Recognition of acylphosphatase by an antibody Fv

The target was acylphosphatase from Burkholderia ambifaria: MSRNELDERIETYYVRVRGVVQGVGFRHATVREAHALKLRGWVANLEDGSVEAMIQGPGAQIDRMLAWLRHGPPAARVTEVTFEERLIERRFDRFQQQ

The starting binder was an antibody Fv, numbered here sequentially along each of its chains, VH and VL: VH: QVQLQESGPGLVKPSETLSLTCTVSGFSVSQQISHWVRQAPGKGLEWLGVIDSDGNAIYNTPFTSRLTISVDTSKNQFSLKLSSVTAADTAVYYCARQPRRYFLHWGQGTLVTVSS VL: EIVLTQSPDFQSVTPKEKVTITCRASQSVSDRLHWYQQKPDQSPKLLIKHASTLHSGIPSRFSGSGSGTDFTLTINSLEAEDAATYYCQQMFKWPFTFGQGTKLEIK

Predicted complex (target, then binder):
């Protein structure tokens, strides 16, 4: 990481991913990408066919994760990514599939 | 297309509570976190606080005992209450939208004067 | 709290000249430093985000540079409509803070 990334505050974002995103390895790929970026949180399938996630970490890594989520793994067809910052004090200690 | 509009009384008596509402169009308050910022006449900008769609708020330190920010997702509004006001609270009050760690859209601002 | 100190507080400038405004943070804010323009009786308008990224629709005569604690806003050929007050703002750490502002007037 650059020294600028080491100085950033920890941010938390709730994310919703829509498209052909279930049954295509999306959650497994999300966990791998989050680990590579050293982000914490979780990813889950929703009953409406979308994927939701909570991602927590430095802002630069959050930006990289959001950019990755617009494409996902090769088999996915992402049509929309929406996100909102959440102002919570909780700190996640890992990134896991739920 | 995105618009924010502050509303509320322009005159508030000392020791009373200043109450403002920001009405939002072009996006949902459940999509982006929203801030209050004020500017005393002839002075600089001062950040007051922020709220998310779940009602979690963070306030600037001088205001933690007097300031309440709330959100009403059904009306696409968020609100500010500042208690025990003095003349020092006279300012233009802005609401502002933060999509990605900067203030992109600002309301027009509303002047609130604290005077007897 | 992170204090942002701008320089100068005020400058009277001839059109077509280059203008430089600085912002110094009391501690590192990485690239989470933004610049706003505010004309009289108007709301602030975003100019530069993340220290150096020009916001869409802003004229290319505006540019920003810096990281960490020292930041610069540059106007490379001042236009009459650039007469305004300019603010830097950090969103690195709560509470968010603004610089005190730099007022530019046209001679």
């Amino acid at each position: 990481m650059s020294r600028n990334e080491l100085d950033e505050r920890i941010e938390t974002y709730y994310v919703r991913v829509r498209g052909v995103v279930q049954g295509v390895g999306f959650r497994h790929a999300t966990v791998r990408e989050a680990h590579a970026l050293k982000l914490r949180g979780w990813v889950a399938n929703l009953e409406d066919g979308s994927v939701e996630a909570m991602i927590q970490g430095p802002g630069a890594q959050i930006d990289r994760m959001l950019a990755w989520l617009r494409h996902g793994p090769p088999a996915a067809r992402v049509t929309e990514v929406t996100f909102e910052e959440r102002l919570i004090e909780r700190r996640f200690d890992r990134f896991q599939q739920q | 297309q995105v618009q924010l509009q502050e509303s509320g009384p322009g005159l508030v008596k000392p020791s009373e509570t200043l109450s403002l509402t920001c009405t939002v169009s072009g996006f949902s308050v459940s999509q982006q976190i929203s801030h209050w910022v004020r500017q005393a006449p002839g002075k600089g900008l001062e950040w007051l606080g922020v709220i998310d769609s779940d009602g979690n708020a963070i306030y600037n330190t001088p205001f933690t005992s007097r300031l309440t920010i709330s959100v009403d997702t059904s009306k696409n509004q968020f609100s500010l209450k500042l208690s025990s006001v003095t003349a020092a609270d006279t300012a233009v009050y802005y609401c502002a939208r933060q999509p990605r760690r900067y203030f992109l859209h600002w309301g027009q601002g509303t002047l609130v004067t604290v005077s007897s | 709290e992170i204090v942002l100190t701008q320089s100068p507080d005020f400058q009277s400038v001839t059109p077509k000249e280059k203008v430089t405004i600085t912002c110094r943070a009391s501690q590192s804010v990485s690239d989470r430093l933004h610049w706003y323009q505010q004309k009289p009786d108007q709301s602030p308008k975003l100019l530069i985000k993340h220290a150096s990224t020009l916001h869409s629709g802003i004229p290319s005569r505006f540019s920003g540079s810096g990281s960490g604690t020292d930041f610069t806003l540059t106007i490379n050929s001042l236009e009459a409509e650039d007469a305004a007050t300019y603010y830097c703002q950090q969103m690195f750490k709560w509470p968010f803070t603004f610089g005190q502002g730099t007022k530019l007037e046209i001679k």

The site joined a strand and loop of the target, from Phe83 to Leu87, with a stretch from Asp7 to Tyr13 and a helix bearing Gly59 and Asp63. It was largely acidic, though it included Arg9 and Arg86. In the starting design, CDR-H2 gathered around target Leu87, CDR-H3 reached toward Phe83 and the helix, and the VL loops lay mainly against the N-terminal stretch. All structures and effects on binding described here were computed, and however plausible, none was measured.

Each trial was made from, and compared with, the best design so far, called the incumbent. The first put arginine in place of VL Lys93, and the predicted effect was neutral. In CDR-L3, the lysine had only grazed target Arg9, and the arginine did no more than brush Asp7 and Arg9. Exchanging long cations at the rim apparently mattered little, and lysine stayed.

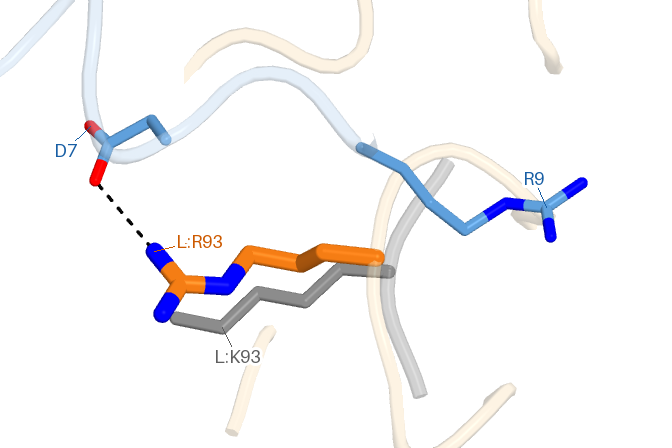
Arginine (orange) in place of VL Lys93 (gray), with target Asp7 and Arg9 (blue). Each close-up shows one of several predicted models, with close polar atoms joined by dashes; some don't hold up in repeat predictions, and the text doesn't count them.

Lysine in place of VL Arg32, in CDR-L1, was predicted to impair binding. The arginine had formed salt bridges with target Glu8 and Asp63, whereas the variant could not be placed reliably on the target. Since lysine kept the positive charge, charge alone was evidently insufficient, and the broad, flat end of arginine may have mattered.

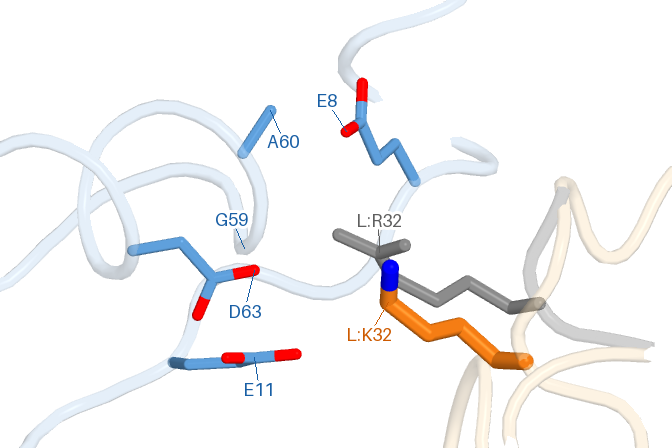
Lysine in place of VL Arg32, with target Glu8, Glu11, Gly59, Ala60 and Asp63.

With aspartate in place of VH Ser53, in CDR-H2, the predicted effect was negative. Serine had hydrogen-bonded to target Glu84 through both its backbone and its hydroxyl. The variant gave no dependable structure, but replacing a hydrogen-bond donor with a carboxylate beside a glutamate probably introduced repulsion.

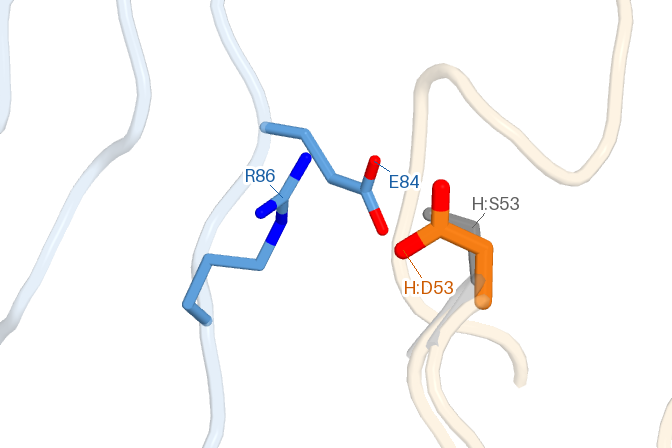
Aspartate in place of VH Ser53, laid onto the incumbent's pose, with target Glu84 and Arg86.

Glutamine in place of VH Ser53 was also predicted to impair binding, and its contacts remained uncertain. Glutamine is neutral and can donate hydrogen bonds, so repulsion could not explain both results. The close approach to target Glu84 seemed to call for a short donor.

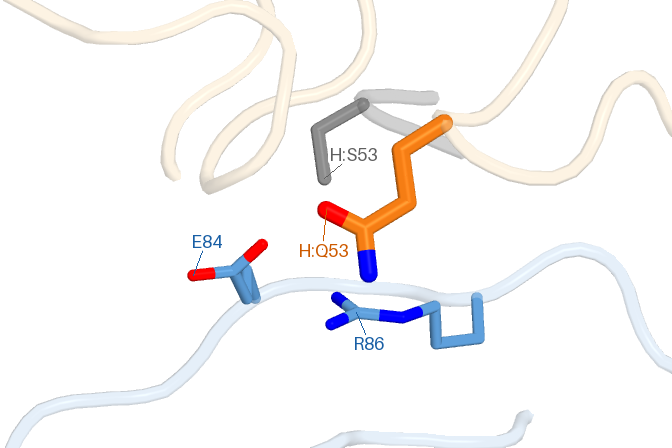
Glutamine in place of VH Ser53, with target Glu84 and Arg86.

The next trial set tyrosine in place of VH Asp52, with a negative predicted effect. This CDR-H2 aspartate had rested against target Arg86 and Leu87 and hydrogen-bonded to the Leu87 backbone. No trustworthy pose emerged for the variant, but a bulky ring would be unlikely to preserve such a short link to the main chain.

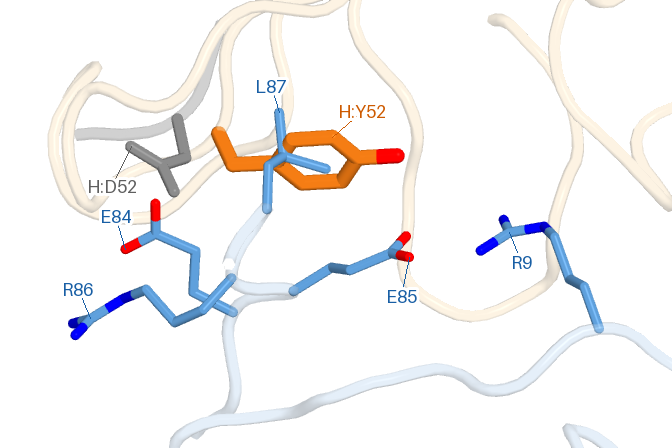
Tyrosine in place of VH Asp52, laid onto the incumbent's pose, with target Arg9 and Glu84 to Leu87.

Threonine in place of VL Phe92 was predicted to impair binding. The phenylalanine, in CDR-L3, had lain against target Asp7 and Glu8, for even charged residues offer surface for packing. The smaller threonine presumably covered less of it, although the modelled complex was too uncertain to show this.

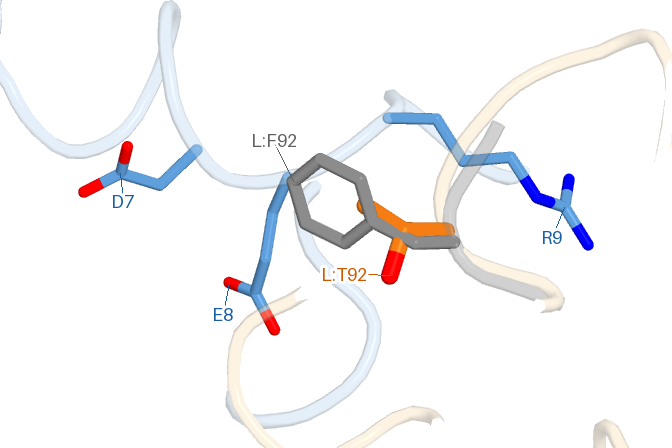
Threonine in place of VL Phe92, with target Asp7, Glu8 and Arg9.

Valine in place of VH Asp54 was predicted to improve binding, and this variant became the incumbent. A salt bridge from CDR-H2 to target Arg86 gave way to packing against the same arginine. Elsewhere, VH Arg100 gained a hydrogen bond to target Tyr13 and VL Lys93 a salt bridge to target Asp7, while VH Gln98 lost its hydrogen bond to target Glu85. The aspartate's ion pair may not have repaid the cost of shedding water and bringing another negative charge to an acidic surface.

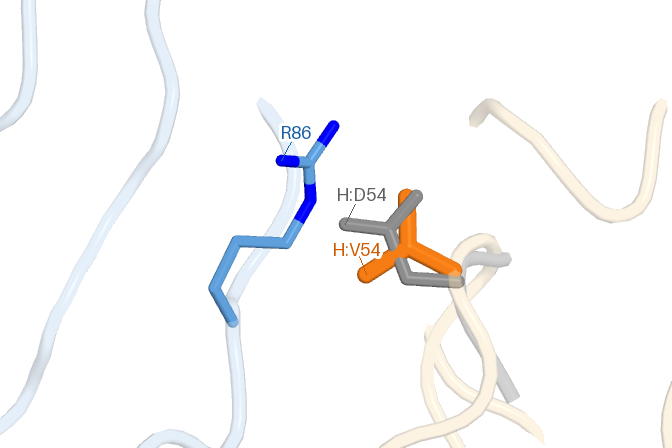
Valine in place of VH Asp54, with target Arg86.

Arginine in place of VL Ser28 left predicted binding about the same and was not kept. The CDR-L1 serine had made no lasting contact, and the arginine merely skimmed target Asp7, while the hydrogen bond from VH Arg100 to target Tyr13 disappeared. A complementary charge seemed to add little from so peripheral a position.

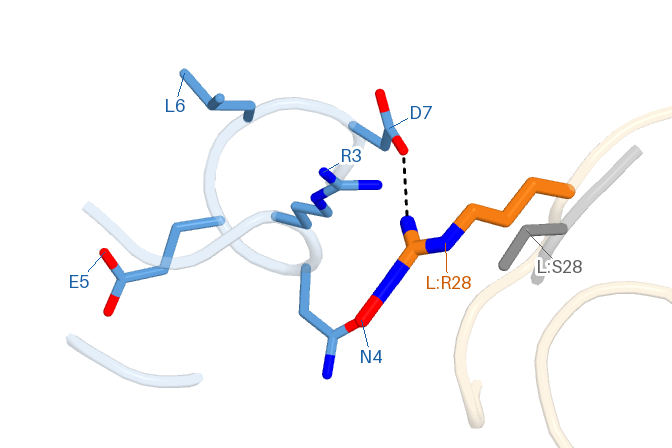
Arginine in place of VL Ser28, with target Arg3 to Asp7.

For leucine in place of VL Lys93, the predicted effect was again neutral, and the incumbent stood. The salt bridge to target Asp7 was exchanged for packing against Arg9. Together with the earlier arginine variant, this suggested a tolerant position whose charge was dispensable.

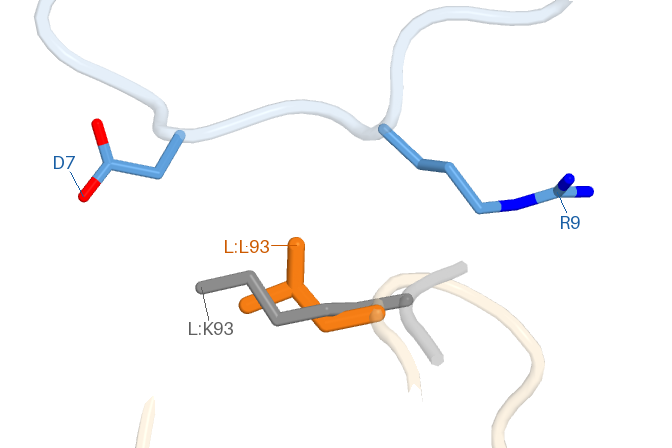
Leucine in place of VL Lys93, with target Asp7 and Arg9.

Asparagine in place of VH Arg100, in CDR-H3, had a negative predicted effect. In the incumbent, arginine hydrogen-bonded to target Tyr13, formed a salt bridge with Asp63 and leaned on Phe83. Asparagine touched both aromatic residues and hydrogen-bonded to the Phe83 backbone, but lacked the arginine's polar links. VH Arg101 gained packing against target Tyr13 and Ile62, and VL Lys93 lost its bridge to target Asp7. The new contacts apparently could not replace arginine's reach and charge.

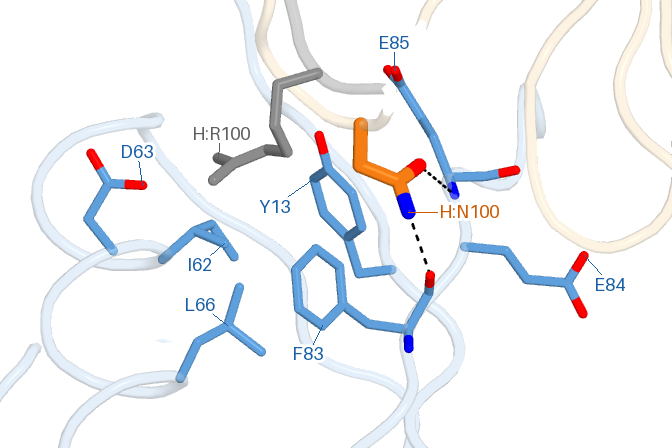
Asparagine in place of VH Arg100, with target Tyr13, Ile62, Asp63, Leu66 and Phe83 to Glu85.

Serine in place of VH Pro99 was predicted to impair binding. Neither residue touched the target consistently, so contacts did not explain the result. Proline restricts the backbone and may have held CDR-H3 in a shape that presented the neighbouring arginines well.

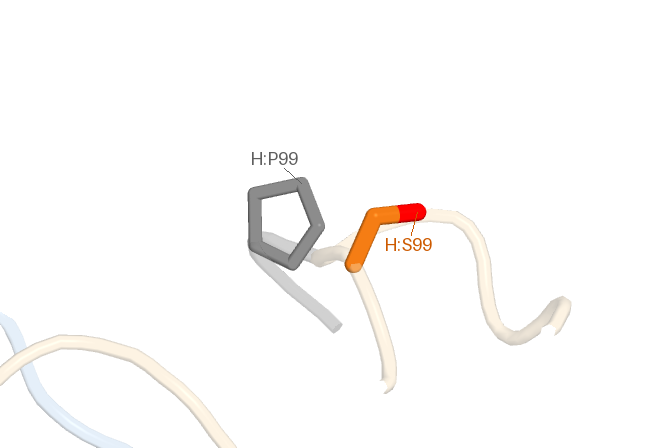
Serine in place of VH Pro99, with no target residue near enough to be drawn.

With methionine in place of VH Asn56, in CDR-H2, the predicted effect was negative. Both side chains lay against target Leu87, so greater hydrophobicity brought no evident benefit. The distant bridge from VL Lys93 to target Asp7 was lost, but it had seemed dispensable before, and the cause remained unclear.

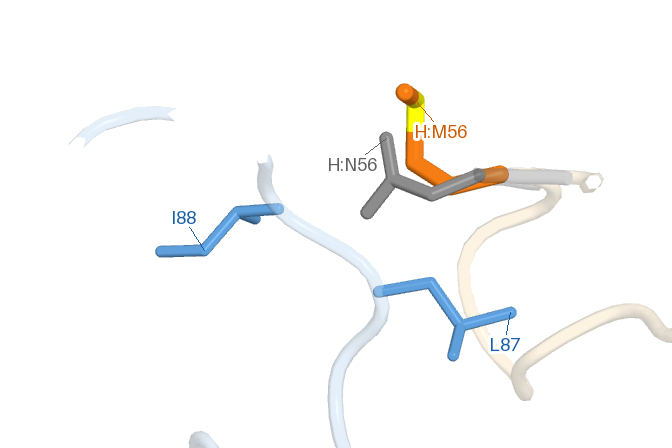
Methionine in place of VH Asn56, with target Leu87 and Ile88.

Putting serine in place of VH Arg100 was predicted to impair binding. The contacts with target Tyr13, Asp63 and Phe83 vanished, serine found no stable partner, and VL Lys93 again parted from target Asp7. Like the asparagine variant, this pointed to a need for a long, positively charged side chain.

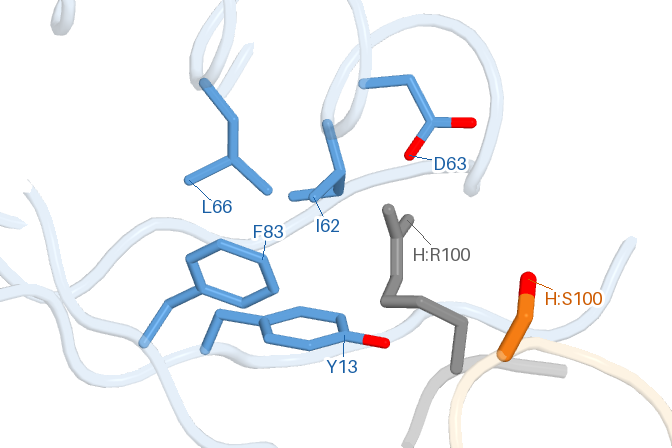
Serine in place of VH Arg100, with target Tyr13, Ile62, Asp63, Leu66 and Phe83.

Leucine in place of VH Val50 had a strongly negative predicted effect. The valine, at the start of CDR-H2, had packed against target Leu87, and the variant yielded no reliable pose. Leucine is only one carbon larger but branches farther from the backbone, so it may have crowded the space that received Leu87.

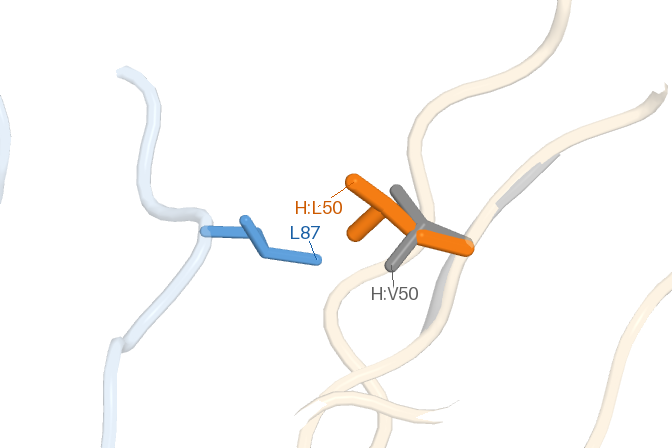
Leucine in place of VH Val50, laid onto the incumbent's pose, with target Leu87.

Tyrosine in place of VL Arg32 had a positive predicted effect and was carried forward alongside VH Val54. The arginine had by then retained only its salt bridge to target Glu8, whereas tyrosine packed against Glu11 and hydrogen-bonded to it. Other contacts shifted too. VH Arg100 gained a salt bridge to target Glu11, VH Gln98 recovered its bond to Glu85, and VH Gln32 hydrogen-bonded to the Phe83 backbone. VH Arg101 left target Gly59 and Asp63, and VL Lys93 lost its bridge to Asp7. Given the lysine result, a flat hydrogen-bonding group seemed to suit this position better than charge alone, although the wider rearrangement may have contributed.

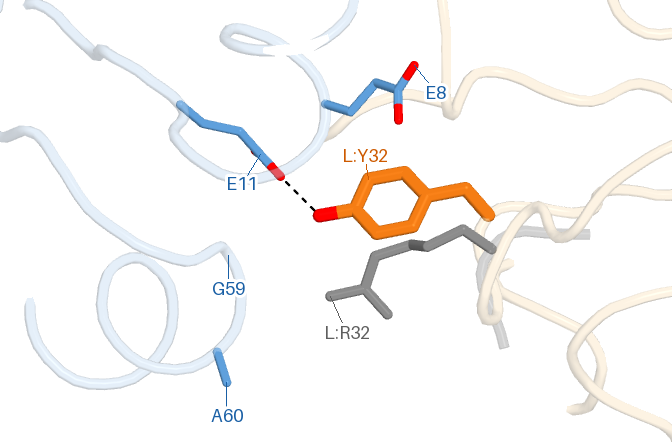
Tyrosine in place of VL Arg32, with target Glu8, Glu11, Gly59 and Ala60.

Threonine in place of VH Val50 was predicted to improve binding and joined the incumbent. Threonine made only glancing contact with target Leu87, where valine had packed. VH Gln32 also lost its bond to target Phe83, and VH Ile33 its packing against Glu85, so the contacts did not account for the gain. Threonine shares valine's compact, beta-branched shape, which leucine lacks, and leaving room for Leu87 may have mattered more than pressing against it.

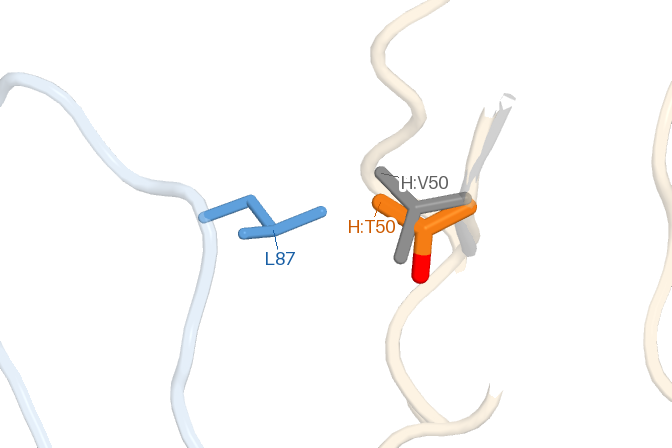
Threonine in place of VH Val50, with target Leu87.

The best design overall combined the mutations to VH Thr50, VH Val54 and VL Tyr32, and was predicted to bind far better than the start: VH: QVQLQESGPGLVKPSETLSLTCTVSGFSVSQQISHWVRQAPGKGLEWLGTIDSVGNAIYNTPFTSRLTISVDTSKNQFSLKLSSVTAADTAVYYCARQPRRYFLHWGQGTLVTVSS VL: EIVLTQSPDFQSVTPKEKVTITCRASQSVSDYLHWYQQKPDQSPKLLIKHASTLHSGIPSRFSGSGSGTDFTLTINSLEAEDAATYYCQQMFKWPFTFGQGTKLEIK

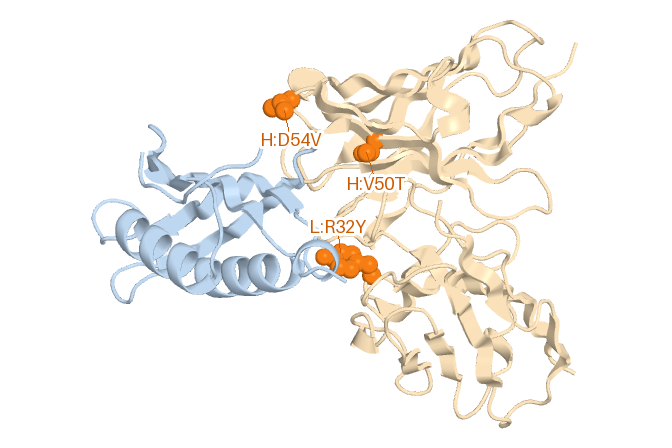
The final complex, with the target pale blue, the binder pale orange and the side chains that differ from the start as orange spheres.

In this confidently modelled interface, the predictions favored a close but uncrowded fit around target Leu87, supplied by VH Ile33, Asp52, Asn56 and Ile58 and by VL Trp94. They favored a small, beta-branched residue at VH position 50, preferably threonine, and short hydrogen-bonding side chains at VH Asp52 and Ser53, directed at the target's Leu87 backbone and Glu84. Against target Arg86, the nonpolar VH Val54 was preferred to an acid.

Across the rest of the site, the predictions favored the long cation of VH Arg100, which paired with target Glu11 and Asp63 while lying among Tyr13, Ile62, Leu66 and Phe83, with the rigid VH Pro99 beside it. Aromatic residues were preferred at VL Tyr32, against target Glu11, and at VL Phe92, against target Arg9, whereas VL positions 28 and 93 tolerated the mutations tried. The predictions argued against added bulk at VH positions 50, 52, 53 and 56, an acid facing target Glu84, shorter side chains at VH 100 or VL 92, and choosing a residue for complementary charge alone.